Substitutions in a minibinder against immunity protein Imm1

The target, immunity protein Imm1 from Actinomycetes (possibly a single domain of it): MQALSSGEDVMWTAGGAWRADGEDLADGEVDAWLGGISAALNDCGVELHLATVTGPFDEDSAGYALAVNGTPRYLYMYAADEPKVPATEDPWMECSIAPAAEVNRLLEVAGSSRRLALFWPGGNDGFSVLGEESVLRRAGERGLTSGSWDCVIP

The starting binder, 77 residues long: RRRRPLMYLTREEREEILEKAKEILEEMGYENVRETEDGLFLLFTKDGEKYFARIEYDDEVSVHHDGEIVAYLTIPQ

The predicted pose of the binder on its target:
């Protein structure tokens, strides 16, 4: 069975994939990323409501903050001594992991066996996959064993 | 007077601002007022509707509902 040997094969069996490039997400694209998944999440019993609390490049912004189903979070804040520079060393990862973890919490509450997993085939270029948790875990284990991609189900 | 935005506030200053904001919100009739885990927002409800409050400055907190700011609170120093 050759069809399950890559990230694309996981996407075919998982029911959809959406780009999650950490640099783009940290530049304010988390809203669009999660919004693009919204219809598929609705099919899993999650009605997603997003609001940008503050964009990273808004004139008076202290960082990047997003509300998911009415719960706000700073994905990152700027350093006090260097305005418009994230205080964290890894804003790309934080803008990927935290929103996906919140989506997975909502899926758990909805009783879904599906999860949003994050895959990185190399560097900070990544994508997310919504699929059955067991399928995603096997794909993650295969990637780690083969050294072909990293996978997190947050 | 110079207003200090959120990014220049210490954790203790943020906690004090949110404590004062909570008292104001409770006087306004909001319920279940709680801090988020990061200590940067308040979550609260009224008439089954979900709200949150965000620190803007050392003397000002914005109140949000359904993606819009619906009020600003002046925080006494």
């Amino acid at each position: 069975m050759q069809a399950l040997s890559s990230g694309e094969d996981v996407m075919w069996t998982a029911g959809g994939a959406w780009r999650a490039d950490g640099e783009d997400l940290a530049d304010g694209e988390v809203d669009a990323w999660l919004g693009g998944i919204s219809a598929a999440l609705n099919d899993c019993g999650v009605e997603l409501h997003l609001a940008t609390v503050t964009g990273p490049f808004d004139e008076d912004s202290a960082g990047y903050a997003l509300a998911v189903n009415g719960t706000p979070r700073y994905l990152y804040m700027y350093a006090a001594d260097e305005p418009k520079v994230p205080a964290t060393e890894d804003p790309w990862m934080e803008c990927s992991i935290a929103p996906a973890a919140e989506v997975n919490r909502l899926l758990e509450v909805a009783g879904s066996s599906r999860r949003l997993a994050l895959f990185w085939p190399g560097g900070n270029d990544g994508f997310s996959v919504l699929g059955e948790e067991s399928v995603l875990r096997r794909a993650g284990e295969r990637g780690l064993t083969s050294g072909s991609w990293d996978c997190v189900i947050p | 007077r110079r207003r200090r935005p959120l990014m220049y506030l210490t954790r203790e200053e943020r906690e004090e601002i949110l404590e004062k904001a909570k008292e104001i919100l409770e006087e306004m009739g909001y319920e279940n007022v709680r801090e988020t885990e990061d200590g940067l927002f308040l979550l609260f409800t009224k008439d089954g509707e979900k709200y949150f409050a965000r620190i803007e400055y050392d003397d000002e907190v914005s109140v949000h509902h359904d993606g819009e700011i619906v009020a600003y609170l002046t925080i006494p120093q």

The site lay across target strands carrying V53, A67 and T71 through M77, with neighboring loops supplying A62, N69, G70 and P83. From its first two strands, the starting binder placed L43 and F52 around target P72, while K50 and R54 provided hydrogen bonds. Binder loop residues L40 and F41 met target Y74, and L6 and M7 in the N-terminal loop reached target A62.

All structures and binding outcomes here were computed by a predictive model, not measured. Each mutant was made from the running best and compared with it. Substitutions are always in the binder, and target residues are labeled as such.

Mutant 1. E15R/L40F left predicted affinity about the same and was not kept. Position 15, in the first helix, had no lasting contact with the target as either residue. At loop position 40, phenylalanine lay against target Y74 and M77 just as leucine had, suggesting that this patch accepted a larger hydrophobic group without rewarding it.

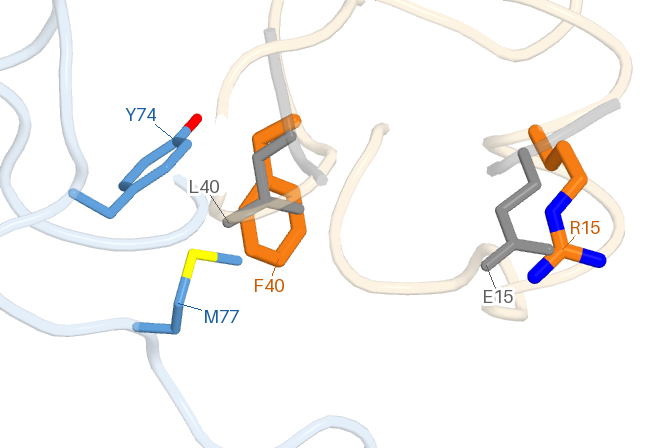
L40F and E15R with target Y74 and M77; old side chains are gray, new ones orange and target residues blue. Throughout, dashed lines are the polar contacts of just the one model drawn; the text follows the consensus of the predictions, so the two can differ.

Mutant 2. F41M/L43H/R54M was predicted to impair binding and was dropped. Methionine preserved the loop contacts of F41 with target P72, R73 and Y74, but histidine in the first strand only grazed target T71 and P72. M54, in the second strand, exchanged a hydrogen bond to target Y74 for nonpolar contact with target V53, and K50 lost its bond to target T71. New contacts from T36 and D38 apparently did not compensate.

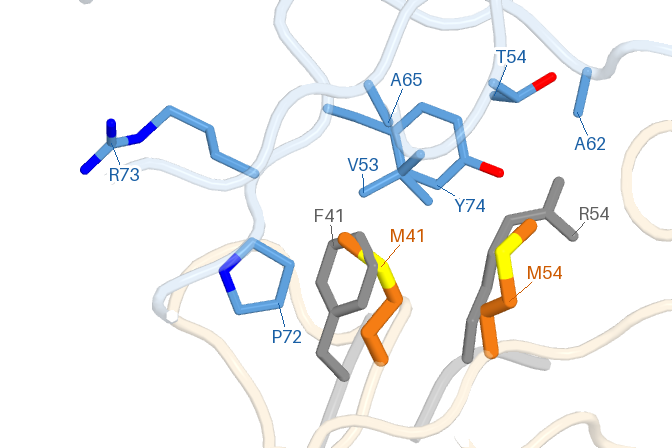
F41M and R54M with target V53, T54, A62, A65, P72, R73 and Y74.

Mutant 3. L43R/F52V was expected to be a much weaker binder, so the starting design remained the running best. These strand positions had together covered target V53, A67, T71 and P72. The mutant could not be placed reliably, leaving its contacts unknown. Shrinking the ring while adding a charge beside it plausibly spoiled the match to a largely nonpolar surface.

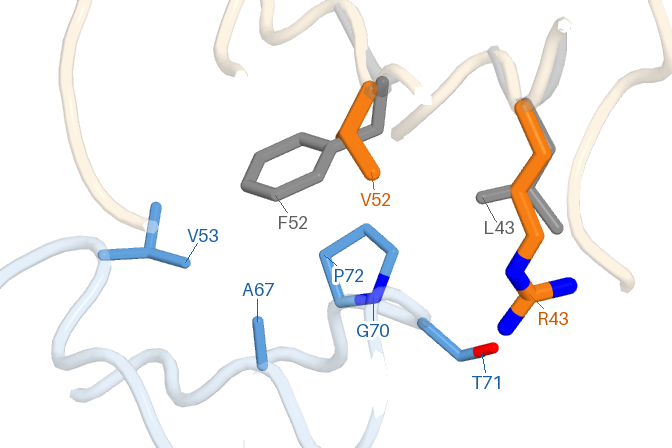
F52V and L43R laid onto the earlier pose, with target V53, A67, G70, T71 and P72.

Mutant 4. M7R was predicted to improve binding and became the running best. Arginine in the N-terminal loop rested against target A62 and P83, as methionine had, so the contacts did not explain the gain. Its long aliphatic stem can stand in for methionine, and its positive charge may have suited this acidic target.

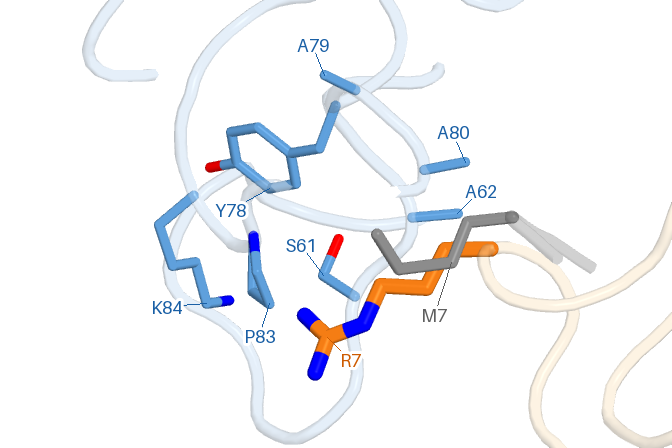
M7R with target S61, A62, Y78, A79, A80, P83 and K84.

Mutant 5. With Y8N, predicted affinity was essentially unchanged, and the running best stood. Tyrosine at this loop position had only brushed target A80, whereas asparagine formed a hydrogen bond to its backbone. L43 also picked up contact with target T71. A hydrogen bond at the rim may do little more than replace one to water.

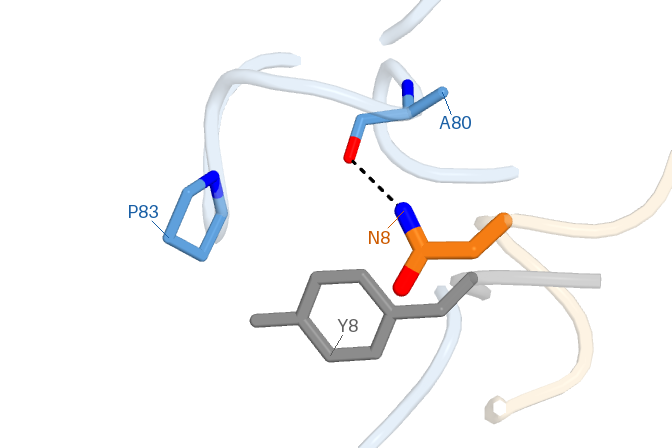
Y8N with target A80 and P83.

Mutant 6. F41N/R54H had lower predicted affinity and was set aside. The small, polar N41 retained target P72 but lost target R73 and Y74. H54 leaned against target V53 and Y74, giving up arginine's hydrogen bond to the latter and its contact with target T54. Elsewhere, P5 gained target D60, while L6 left target M77 and K50 left target N69 and G70. Either substitution could have been responsible.

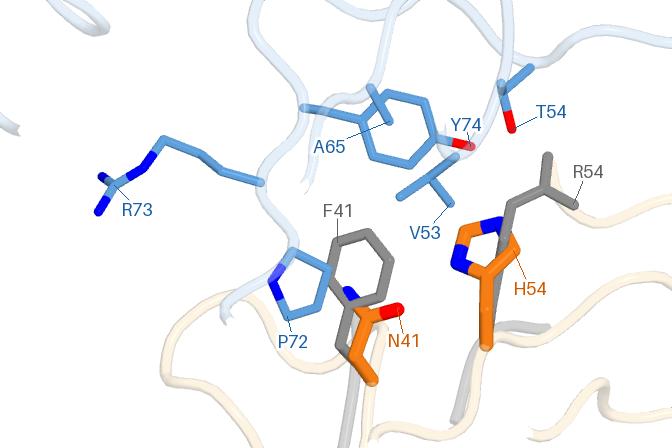
R54H and F41N with target V53, T54, A65, P72, R73 and Y74.

Mutant 7. Y8N/R54Q was expected to be a stronger binder, and both substitutions were carried forward. Glutamine kept the hydrogen bond to target Y74 and added one to target T54, which arginine had merely rested against. N8 only skimmed target A80, and R7 lost contact with target P83. Since Y8N alone had been neutral, R54Q was the likelier cause, perhaps because its amide, both donor and acceptor, suited these hydroxyl-bearing residues.

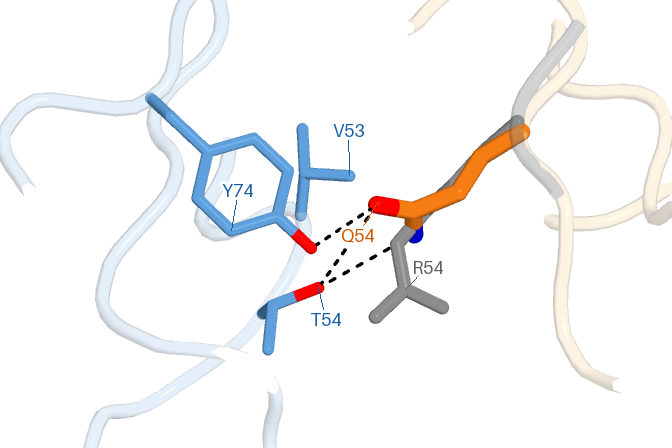
R54Q with target V53, T54 and Y74.

Mutant 8. L6M/F41L was predicted to impair binding severely and was discarded. L6 had lain against target A62 and Y74, and F41 along target P72, R73 and Y74, but no dependable arrangement emerged for the mutant. Both loop positions stayed hydrophobic, which suggested that shape also mattered around target Y74, although the two effects could not be separated.

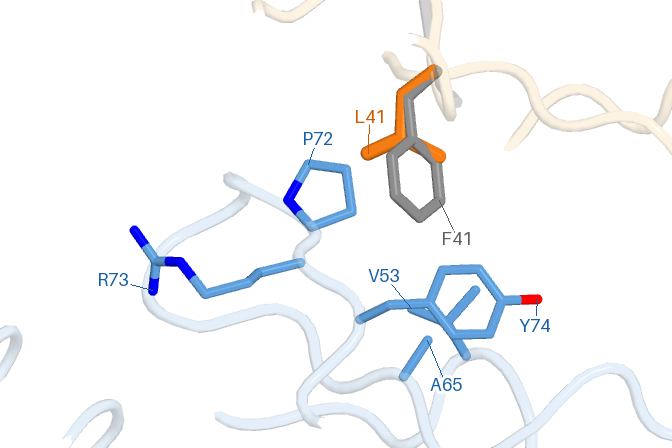
F41L laid onto the earlier pose, with target V53, A65, P72, R73 and Y74.

Mutant 9. P5A made no appreciable difference to predicted affinity and was not adopted. Alanine sat against target D60 as proline had. The N-terminal loop therefore seemed to need neither the ring of proline nor the restraint it puts on the backbone.

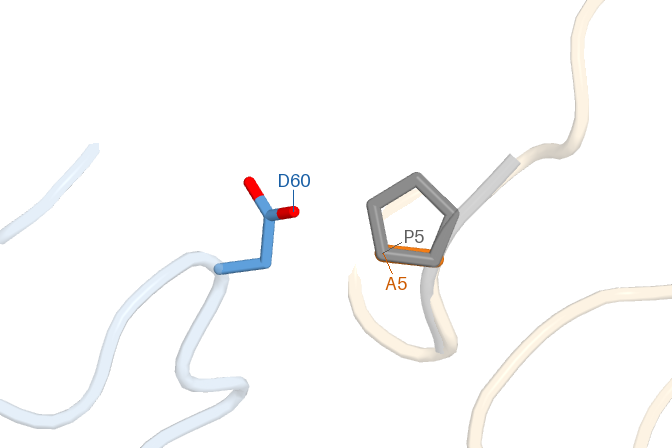
P5A with target D60.

Mutant 10. Predicted affinity was far lower for L6D/R7Q/N8V, which was rejected. In the running best, R7 formed a salt bridge with target D60 and touched target A62; Q7 made no persistent contact, and neither did V8. D6 lost target Y74 and scarcely reached target A62. The loop largely let go, plausibly because it had lost a hydrophobic anchor and become more negative near an acidic residue.

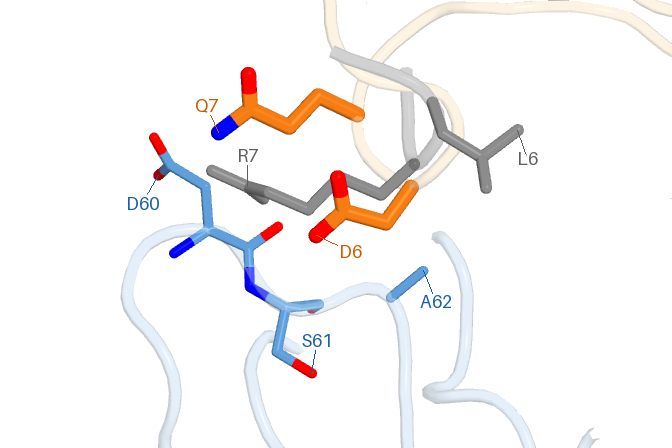
R7Q and L6D with target D60, S61 and A62, the old binder laid onto the new pose.

Mutant 11. K50P/H64Q was expected to be a much weaker binder and was not retained. K50 had hydrogen-bonded to the backbone of target N69 and to target T71 while lying over target G70. Proline did none of this, and having no backbone NH, it may also have disturbed the second strand. Position 64, in the third strand, stayed at the fringe of target V53, which F41 now contacted. K50P was the more probable cause, though it was not tested alone.

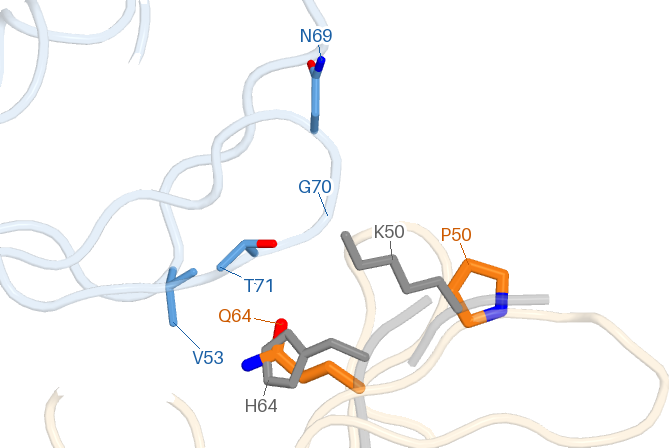
K50P and H64Q with target V53, N69, G70 and T71.

Mutant 12. F52W/Q54M sharply lowered predicted affinity and was dropped. Tryptophan covered target V53, A67 and P72 like phenylalanine, while methionine abandoned the hydrogen bonds to target T54 and Y74 for contact with target V53. D38 gained a bond to the backbone of target Y74, and F41 reached target V53. The lost polar pairing at position 54 echoed mutant 2, but the bulk of tryptophan could also have contributed.

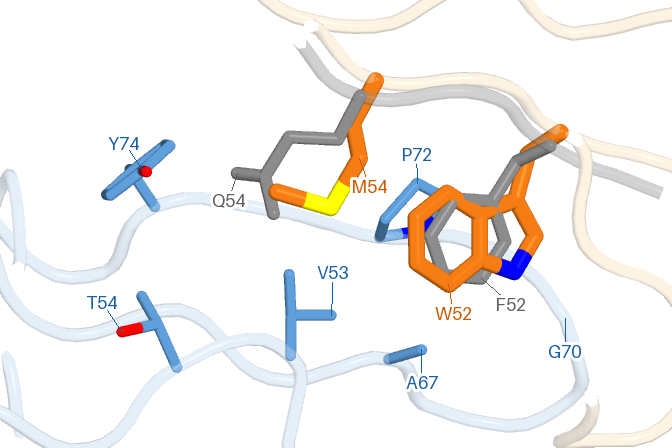
F52W and Q54M with target V53, T54, A67, G70, P72 and Y74.

Mutant 13. R2K/L43A/F52I was predicted to impair binding greatly, and the running best stood. Loop position 2 had no stable contact before or after. A43 no longer reached target P72, and I52 kept that proline but lost target V53 and A67. The binder shifted, and K50 came away from target N69, G70 and T71. Larger side chains on these strands may have been needed to hold the lysine in register.

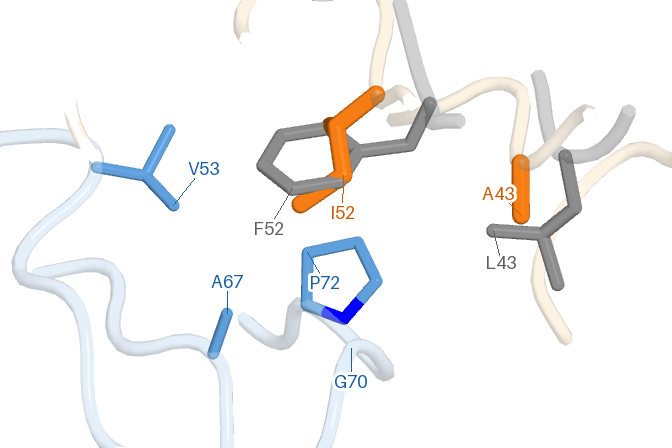
F52I and L43A with target V53, A67, G70 and P72.

Mutant 14. R7S/L40T/K50L had much lower predicted affinity and was not kept. Serine replaced the salt bridge to target D60 with a hydrogen bond to its backbone, and threonine still met target Y74 and M77. Leucine stayed over target G70 but could not supply lysine's hydrogen bonds. Although F41 gained target V53, losing the polar contacts and positive charges at positions 7 and 50 probably mattered more.

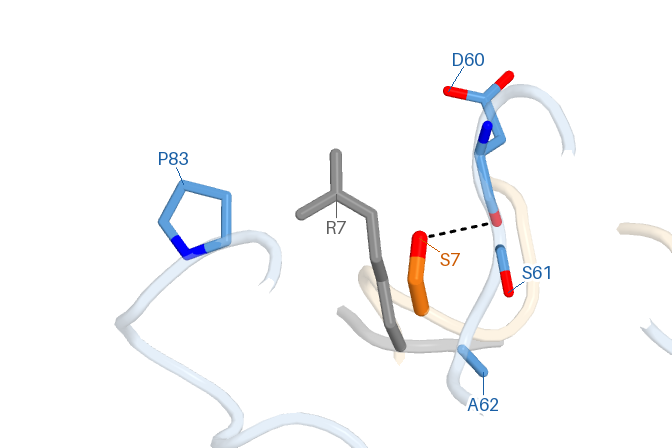
R7S with target D60, S61, A62 and P83.

Mutant 15. L6Q/D38H/K50L was expected to be a far weaker binder and was discarded. Its placement was too uncertain for new contacts to be read. The substitutions made the side chain facing target A62 and Y74 polar, altered a loop residue at the edge of that tyrosine, and removed the amine that had bonded to target N69 and T71. Any of these could have contributed.

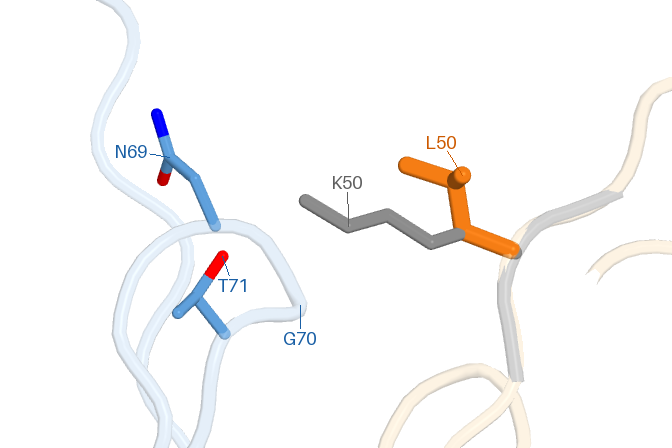
K50L laid onto the earlier pose, with target N69, G70 and T71.

Mutant 16. D38N was predicted to impair binding and was set aside. Aspartate in this loop had made only glancing contact with target Y74, and asparagine made none that lasted. So small a change in contacts hardly explained the result. The carboxylate may have helped shape the loop carrying L40 and F41.

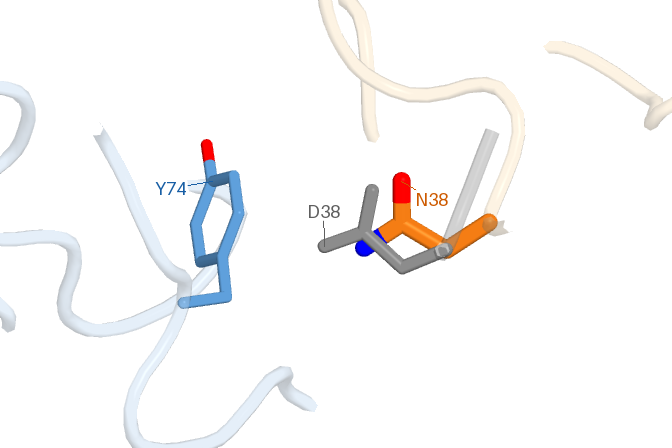
D38N with target Y74.

Mutant 17. For N8T/L40E/F52I, predicted affinity was much lower, and nothing was carried forward. T8 remained marginal at target A80, while the charged E40 kept target Y74 but lost target M77. As in mutant 13, I52 lost target V53 and A67, and K50 left target N69 and G70. R7 moved from target A62 to target A80 and P83, and T36 met target P72. Poorer coverage of the nonpolar surface was a likely explanation.

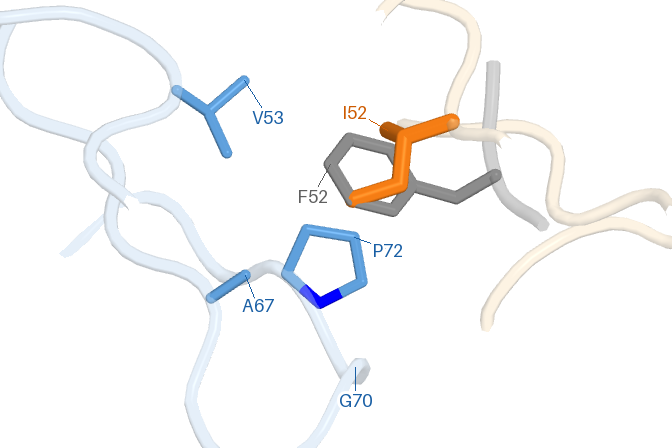
F52I with target V53, A67, G70 and P72.

Mutant 18. P5A/L18F/T36D had higher predicted affinity and became the running best. A5 kept the contact with target D60, and neither F18 in the first helix nor D36 in a loop engaged the target consistently. Elsewhere, Q54 settled against target Y74, and Y57 in the second strand formed a hydrogen bond to target D60. Because P5A alone had been neutral, L18F, T36D or the combination may have acted indirectly by adjusting the binder's fold.

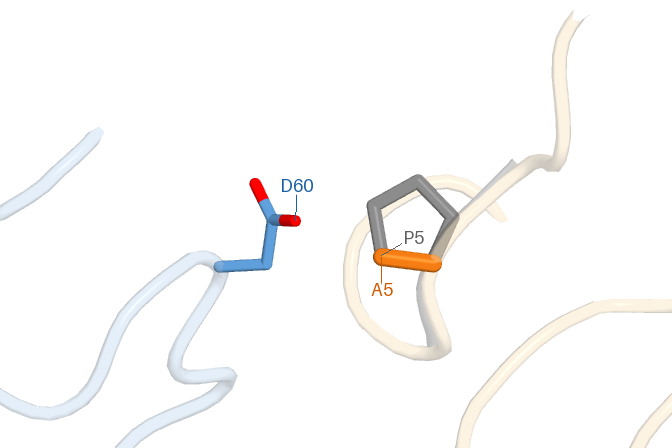
P5A with target D60.

Mutant 19. A5D/F41L/F52A was predicted to impair binding heavily and was rejected. No trustworthy model of the complex was obtained. The mutant lacked both aromatic rings that had flanked target P72, and it put a carboxylate where alanine had touched target D60. Lost nonpolar contact and charge repulsion were both plausible causes.

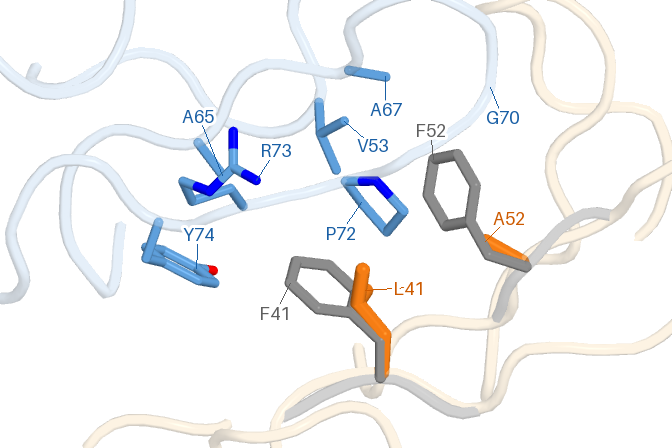
F41L and F52A laid onto the earlier pose, with target V53, A65, A67, G70, P72, R73 and Y74.

The best design overall was mutant 18, which differed from the start by P5A/M7R/Y8N/L18F/T36D/R54Q. It was expected to be a much stronger binder than the starting design, and its interface was modeled with confidence.

Its sequence: RRRRALRNLTREEREEIFEKAKEILEEMGYENVREDEDGLFLLFTKDGEKYFAQIEYDDEVSVHHDGEIVAYLTIPQ

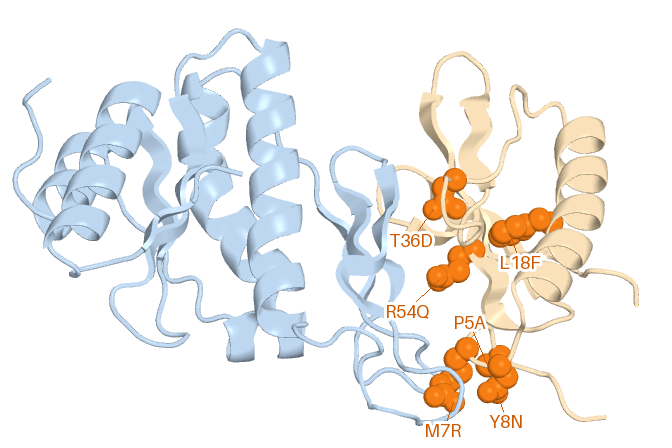
The final complex, with the target pale blue, the binder pale orange and side chains that differ from the start as orange spheres.

The predictions favored a hydrophobic center around target P72 and Y74. Binder F52 covered target V53, A67 and P72, and F41 ran along target P72, R73 and Y74. Leucines at positions 6, 40 and 43 completed the patch, reaching target A62, M77 and P72 respectively. Every mutant that replaced F41 or F52 had lower predicted affinity, though each carried other substitutions too. Position 40 appeared to tolerate phenylalanine.

Around that center, the predictions favored specific polar side chains: lysine at 50 for target N69 and T71, glutamine at 54 for target T54 and Y74, and arginine at 7 near target D60 and A62. The salt bridge from R7 was absent in the final model, where Y57 bonded to target D60. Aspartate was preferred to asparagine at 38, and the A5, F18 and D36 combination was favored despite little direct contact. On this computed evidence, the changes to avoid are smaller or polar residues in the hydrophobic center, nonpolar residues at 50 or 54, and probably acidic residues at 5, 6 or 40.